# Shaping a nanobody to a MerR family regulator

A protein surface that mixes charged and nonpolar side chains poses a chemical problem. Covering the nonpolar groups is favorable, but covering their charged neighbors strips away water, a cost the binder must repay. Our target, a MerR family transcriptional regulator from Rhodobacterales, presents such a mixture on a largely helical face, and our binder is a nanobody.

Target sequence: MSRYYSEEQLINAISRLTRQRLTRYLEHDFITPAHSEHGPRYGMADLTRLELICDLSDQFDLQDDAMGVVLSLIDQLHGVRAELRALMQVIDAQPDPQRRQIIAALKSRLG

Starting nanobody: EVQLVESGGGLVQAGGSLRLSCVASGIFLDFIATAWYRQPPGNERDWVATITLLGTYYADSVKGRFTVSRDNAKNTLYLQMNSLEPEDTATYYCWDYFDQIWGQGTLVTVSS

This is the structural model for those sequences.
Amino acid sequence: MSRYYSEEQLINAISRLTRQRLTRYLEHDFITPAHSEHGPRYGMADLTRLELICDLSDQFDLQDDAMGVVLSLIDQLHGVRAELRALMQVIDAQPDPQRRQIIAALKSRLG
Amino acid sequence: EVQLVESGGGLVQAGGSLRLSCVASGIFLDFIATAWYRQPPGNERDWVATITLLGTYYADSVKGRFTVSRDNAKNTLYLQMNSLEPEDTATYYCWDYFDQIWGQGTLVTVSS
């Protein structure tokens, strides 16, 4: 159940985001909106990502190359967390004996 | 296993205040980039406020009245809502950017 924003709605929602800033971020692939027949559309994840990009730009004065590295690391973190969440869901779906066995094995390996 | 649970909603008269809580359970949830959204009856979810490690941000309609904060020791995100108006009536959801998960929502009703 997701809300989508047009470019106009997005710029109105994020006061620090100008069209010039958004164009720059798109050119550098810092953000990749979905596409529709009416142009690009931005989801809730895009809104939060843009707020993070504006934060990093304004508070750390990051150059575009450094921003790209930081955003790449954020994307890898997303991926790792998604994979871990999926693994935990599979473990949680196991019957109690198997689930407890898996958790005990994990504790033994991590401990 | 990762869950967000909102609480603190209820009925309040216009001009009143409420504090909403969003408690995280599960692994690796630190509220690094988390937002509040609200869904008025019969409408789409609208953005309310966002907190990142670097700052807080608010929709124009709530700026100056609402404050988002977090207590990572308690895995809890807060939304302090002051000077409530009937148009603030909605189900309020917290949403985490890194896990891309929603809470179940808490209903806020502001009577005139």
């Amino acid at each position: 159940m997701s809300r989508y924003y047009s470019e106009e709605q997005l710029i109105n929602a994020i006061s620090r985001l100008t069209r010039q800033r958004l164009t720059r971020y798109l050119e550098h692939d810092f953000i990749t909106p979905a596409h529709s027949e009416h142009g690009p559309r931005y989801g809730m994840a895009d809104l939060t990502r843009l707020e993070l990009i504006c934060d990093l730009s304004d508070q750390f004065d990051l150059q575009d190359d450094a921003m790209g590295v930081v955003l790449s690391l954020i994307d890898q973190l997303h991926g790792v967390r998604a994979e871990l969440r999926a693994l935990m869901q599979v473990i949680d779906a196991q019957p109690d004996p198997q689930r407890r066995q898996i958790i005990a094995a994990l504790k033994s390996r991590l401990g | 296993e990762v869950q967000l649970v909102e609480s603190g909603g209820g009925l309040v008269q216009a001009g009143g205040s409420l504090r909403l809580s969003c408690v995280a359970s599960g692994i690796f949830l630190d509220f690094i980039a988390t937002a509040w959204y609200r869904q008025p009856p019969g409408n789409e979810r609208d953005w309310v406020a966002t907190i990142t490690l670097l700052g807080t941000y608010y929709a124009d309609s709530v700026k100056g009245r609402f404050t988002v904060s977090r207590d990572n020791a308690k895995n809890t995100l807060y939304l302090q809502m002051n000077s409530l108006e009937p148009e603030d009536t909605a189900t309020y959801y917290c949403w985490d950017y890194f896990d891309q998960i929603w809470g179940q929502g808490t209903l806020v009703t502001v009577s005139s």

Every structure and outcome here is computed; none has been measured. Numbering runs sequentially along each chain, without an antibody scheme. Each mutant is built from the template, the best design so far, and compared with it. Mutations always belong to the binder.

## The CDR2 and CDR3 aromatics

Tyr57Lys changes a CDR2 residue that lies against target Arg16, Glu51 and Asp55, hydrogen-bonding to Arg16 and Asp55. The mutant scores far below the template and has no reliable predicted placement. Lysine might seem suited to the two acids, but it also brings a positive charge toward the arginine, and its flexible chain may cover the patch poorly.

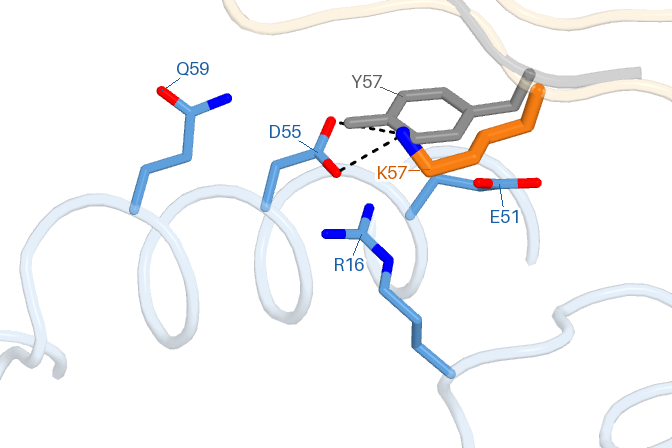
Tyr57Lys near target Arg16, Glu51, Asp55 and Gln59, with the old side chain gray, the new one orange and target residues blue. These views use one predicted model apiece and draw its polar contacts as dashes; the text follows the consensus of the predictions, so the two can differ.

In CDR3, Tyr97Arg replaces a ring resting on target Ala45, Thr48 and Arg49. It scores far below the template, and the complex cannot be modelled with confidence. Losing the ring and placing a positive charge beside target Arg49 could both contribute.

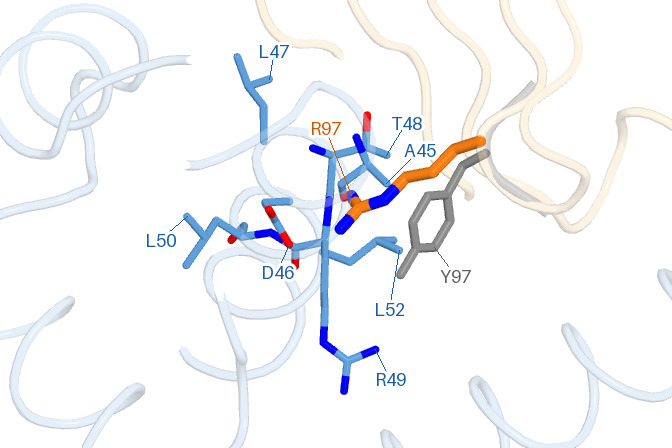
Tyr97Arg, overlaid on the template's pose, with target residues including Ala45, Thr48 and Arg49.

Trp95Leu shrinks the side chain covering target Met44 and Ala45. This too scores far below the template, leaving the binding geometry uncertain. Since leucine is also nonpolar, the likely loss is the indole's breadth and reach.

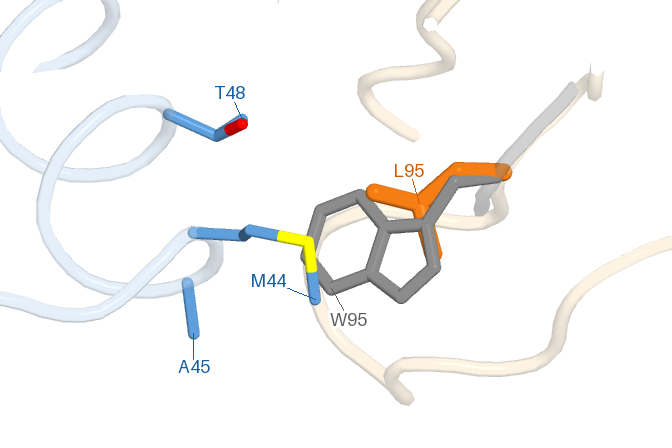
Trp95Leu, overlaid on the template's pose, with target Met44, Ala45 and Thr48.

## CDR2 and the charged patch

Gly55Ser + Tyr57Ser alters a glycine that just grazes target Asp55 and Gln59, along with the tyrosine over target Arg16, Glu51 and Asp55. The pair scores about level with the template and is not kept. Binder Ser55 now hydrogen-bonds to target Arg16 and Asp55, and binder Ser57 to target Glu51. These bonds may offset the missing ring, though the two effects cannot be separated.

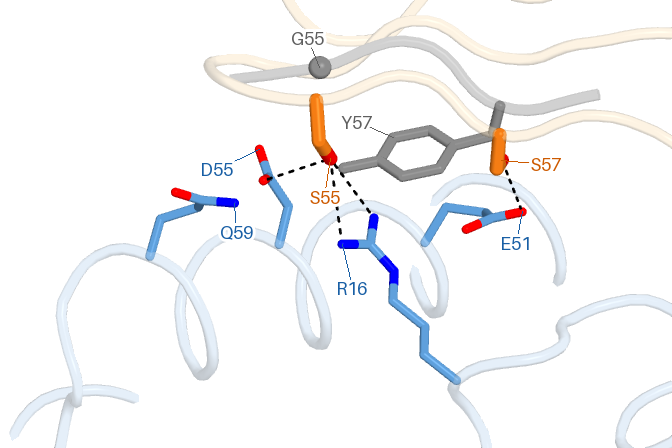
Gly55Ser + Tyr57Ser with target Arg16, Glu51, Asp55 and Gln59.

Tyr57Phe removes only the hydroxyl, which bonds to target Arg16 and Asp55. The mutant scores above the template and replaces it. The ring still meets target Arg16, Glu51 and Asp55 and now reaches Ile14, while binder Thr52 gains contact with the two acids. Perhaps the hydroxyl's bonds do not repay its burial, and the ring settles better without it.

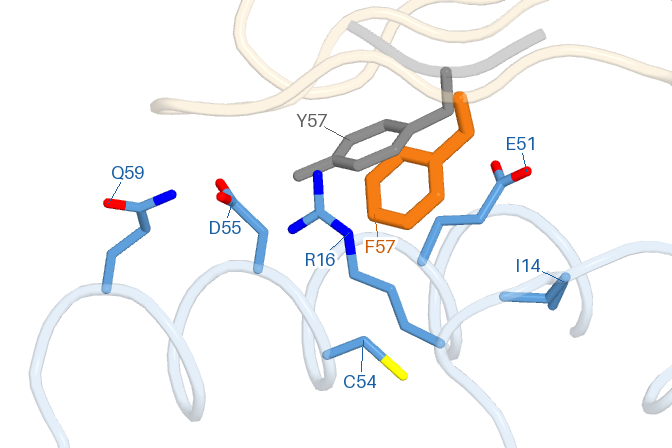
Tyr57Phe with target residues including Ile14, Arg16, Glu51 and Asp55.

Next door, Tyr58Val replaces a residue that only brushes target Ala13. It scores much the same as the template, which stays. Valine makes no consistent contact, suggesting that this position contributes little to the interface.

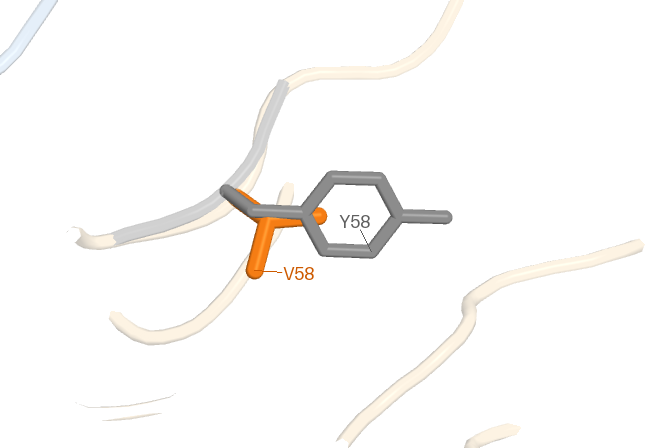
Tyr58Val, with no target residue close enough to be drawn.

Phe57Gln puts an amide in place of the ring spanning target Ile14, Arg16, Glu51 and Asp55. The result scores far below the template. Glutamine touches only target Arg16 and Glu51, and CDR1 contacts shift as well. It probably gives up coverage without earning hydrogen bonds in return.

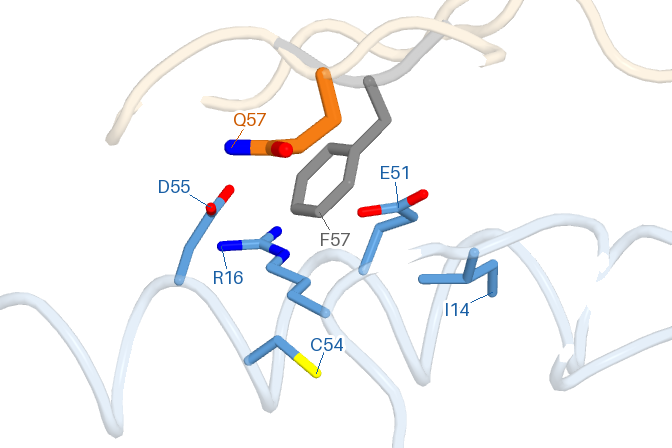
Phe57Gln with target residues including Ile14, Arg16, Glu51 and Asp55.

## CDR3 against the helices

Tyr97His + Phe98Trp changes adjacent rings. Binder Tyr97 contacts target Ala45, Thr48 and Arg49, now with a hydrogen bond to Arg49; binder Phe98 meets target Ile74 and Leu77 and has a backbone hydrogen bond with His78. This mutant scores far below the template, and no dependable docking emerges. Histidine may be too small and polar, or tryptophan too bulky; either could be responsible.

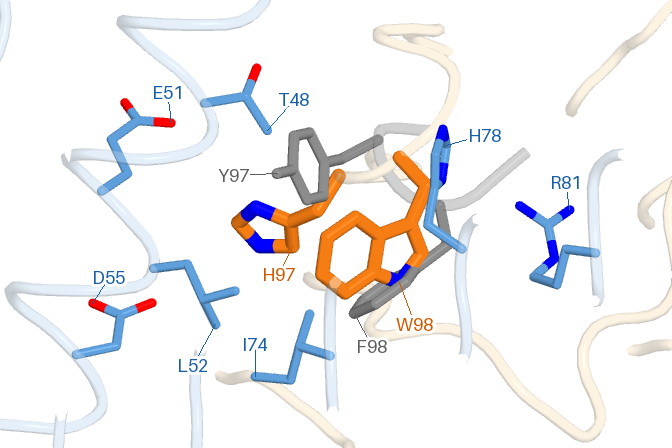
Tyr97His + Phe98Trp with target residues including Thr48, Ile74, His78 and Arg81.

Phe98Leu exchanges the ring beside target Ile74 and Leu77 for a branched aliphatic chain. Scoring above the template, it is carried forward. Leucine leaves target Ile74, lies along Leu77, His78 and Arg81, and preserves the backbone bond with His78. Its shape plausibly fits this helix face better than a flat ring.

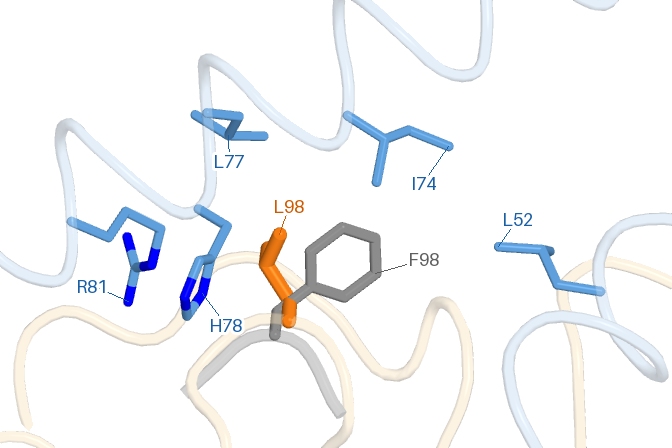
Phe98Leu with target Leu52, Ile74, Leu77, His78 and Arg81.

## The CDR2 turn and CDR1

Leu53Phe + Gly55Ser changes two residues that each make a backbone hydrogen bond with target Asp55. Together they score above the template and become the new one. Binder Phe53 rests against target Leu52, and binder Ser55 hydrogen-bonds to target Arg16 and Asp55, the partners the Tyr57 hydroxyl once had. In CDR1, binder Phe28 picks up target Arg81 and Leu84. Both nonpolar burial and polar pairing may help, and neither mutation can be credited alone.

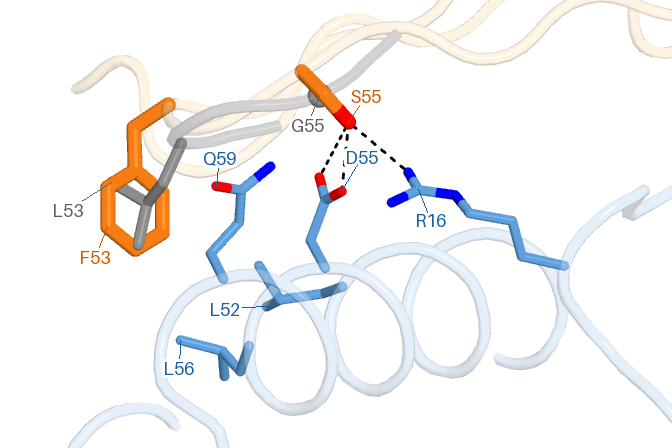
Leu53Phe + Gly55Ser with target Arg16, Leu52, Asp55, Leu56 and Gln59.

Thr52Ile + Phe57Ser replaces a threonine that touches target Leu52 and hydrogen-bonds to Asp55, plus the ring over target Ile14, Arg16, Glu51 and Asp55. The combination scores far below the template. Binder Ile52 contacts target Glu51, Leu52 and Asp55 without the hydrogen bond, and binder Ser57 bonds to target Glu51. Ser57 was tolerated in an earlier pairing against a different template, so the cause may be the lost ring, the isoleucine against two acids, or both.

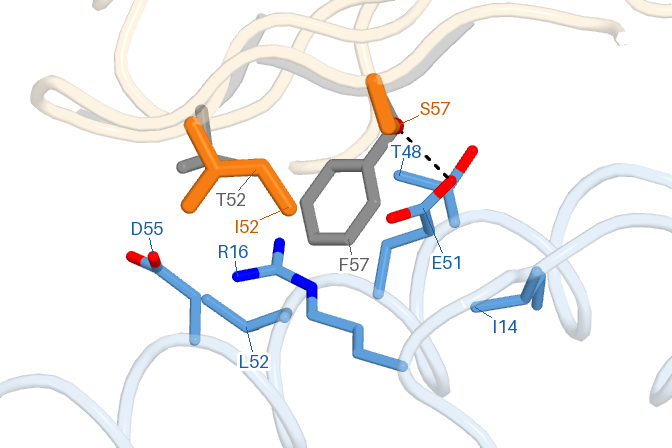
Thr52Ile + Phe57Ser with target residues including Arg16, Glu51, Leu52 and Asp55.

In Phe28Thr + Leu54Ile, the original phenylalanine touches target Leu84 and bonds through its backbone to Arg81, while the leucine meets target Asp55, Leu56, Gln59 and Phe60. The mutant scores on a par with the template and is set aside. Binder Thr28 keeps only the backbone bond, and binder Ile54 keeps all of leucine's partners. The contact with target Leu84 appears dispensable.

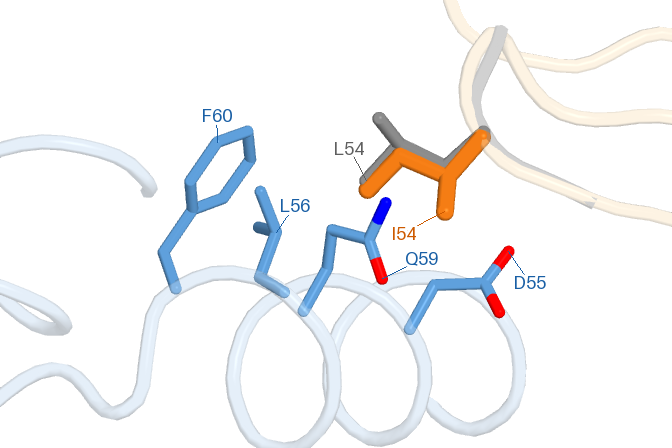
Leu54Ile with target Asp55, Leu56, Gln59 and Phe60.

Leu54Gly deletes the side chain lying against target Asp55, Leu56, Gln59 and Phe60. It scores about even with the template, which is retained. Glycine makes a backbone hydrogen bond to target Asp55, and contacts elsewhere rearrange. These shifts may compensate, or the leucine may contribute less than its many neighbors suggest.

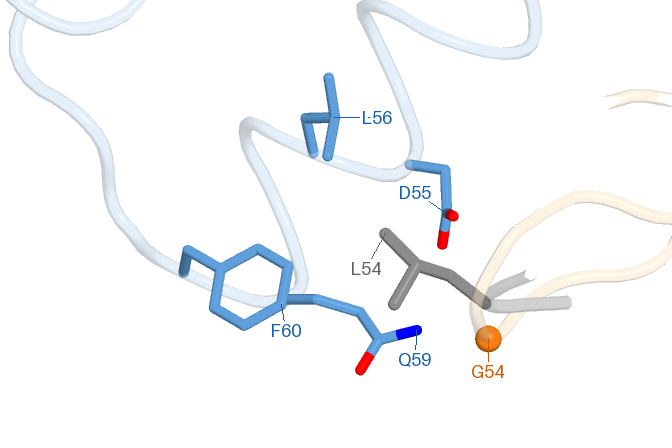
Leu54Gly with target Asp55, Leu56, Gln59 and Phe60.

Phe28Val + Phe57Glu removes the rings at target Leu84 and at the Ile14, Arg16, Glu51 and Asp55 patch. This pair scores far below the template. Binder Val28 retains the backbone bond to target Arg81, while binder Glu57 hydrogen-bonds to target Ser15 and abandons the ring's contacts. Because position 28 tolerated threonine, suspicion falls on placing a carboxylate near two target acids, although this mutant does not isolate it.

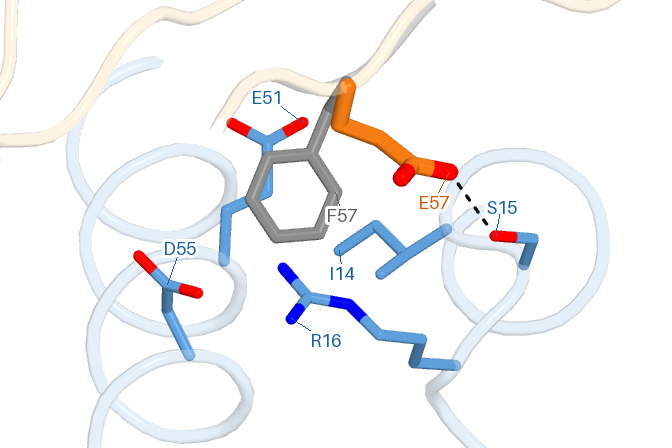
Phe57Glu with target Ile14, Ser15, Arg16, Glu51 and Asp55.

Ser55Asn enlarges the residue that hydrogen-bonds to target Arg16 and Asp55. The mutant scores below the template. Asparagine touches target Asp55 but makes neither bond, which suggests that the short hydroxyl has a geometry the longer amide cannot match.

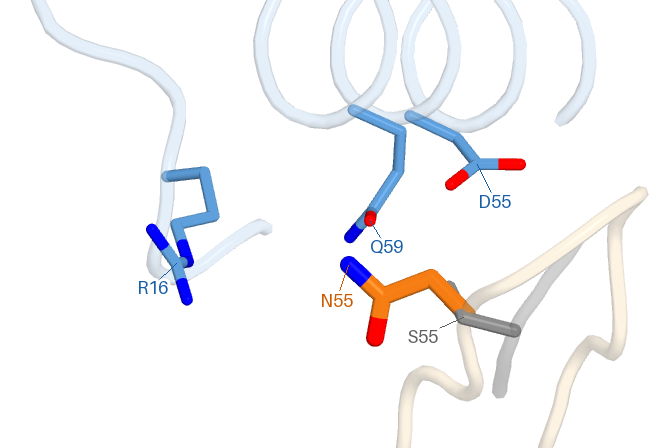
Ser55Asn with target Arg16, Asp55 and Gln59.

## CDR3 positions 97 and 98

Tyr97Gln + Leu98Val replaces the tyrosine on target Ala45, Thr48 and Arg49 and the leucine along target Leu77, His78 and Arg81. It scores far below the template. Binder Gln97 touches only target Thr48, binder Val98 only target His78, and the hydrogen bonds at both positions disappear. Reduced coverage of both helices is the likely cause, with each mutation's share unknown.

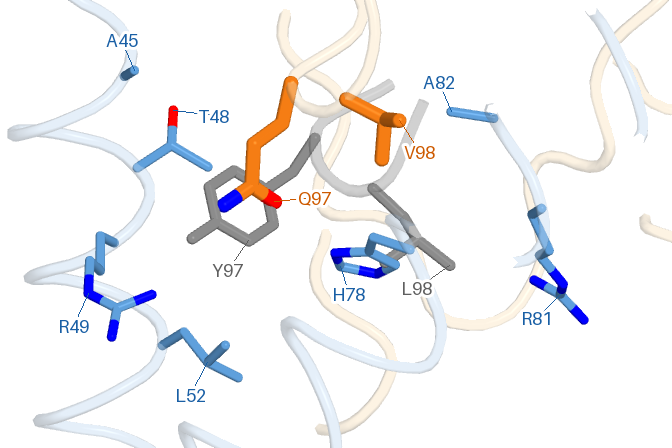
Tyr97Gln + Leu98Val with target residues including Ala45, Thr48, Arg49, His78 and Arg81.

## What the target asks of a binder

The best design carries Leu53Phe + Gly55Ser + Tyr57Phe + Phe98Leu. It scores far above the starting nanobody, and its interface is predicted with confidence.

Final nanobody: EVQLVESGGGLVQAGGSLRLSCVASGIFLDFIATAWYRQPPGNERDWVATITFLSTFYADSVKGRFTVSRDNAKNTLYLQMNSLEPEDTATYYCWDYLDQIWGQGTLVTVSS

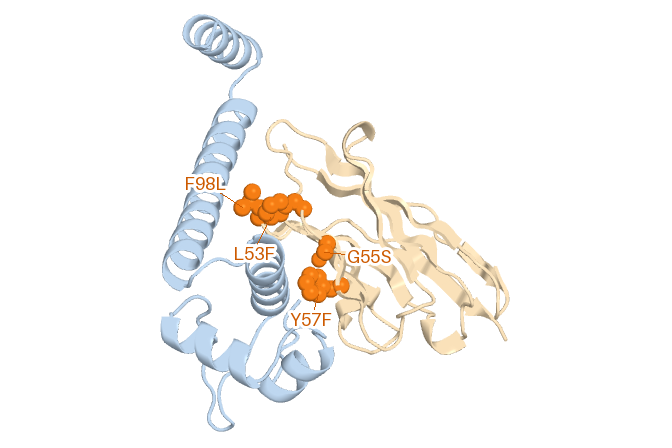
The whole final complex, with the target pale blue, the binder pale orange and side chains that differ from the start as orange spheres.

In CDR3, the predictions favor large aromatics at binder positions 95 and 97: tryptophan over target Met44, Ala45 and Thr48, and tyrosine reaching target Arg49. At binder position 98 they favor leucine, a medium-sized nonpolar chain, along target Leu77, His78 and Arg81.

In CDR2, they favor phenylalanine at position 57 across the target's charged patch, with a small hydroxyl at position 55 bonding to target Arg16 and Asp55. Binder Phe53 against target Leu52 is supported only in combination with that serine. Binder positions 28, 54 and 58 appear tolerant. The modelled salt bridges from binder Asp99 to target Arg81 and Arg85 were never tested by mutation.

The predictions argue against charged or long polar side chains at binder position 57, asparagine at 55, leucine at 95 and arginine at 97. Although this site is rich in charges, it is predicted to prefer well-fitted rings and nonpolar chains, with hydrogen bonds supplied by precisely placed polar groups.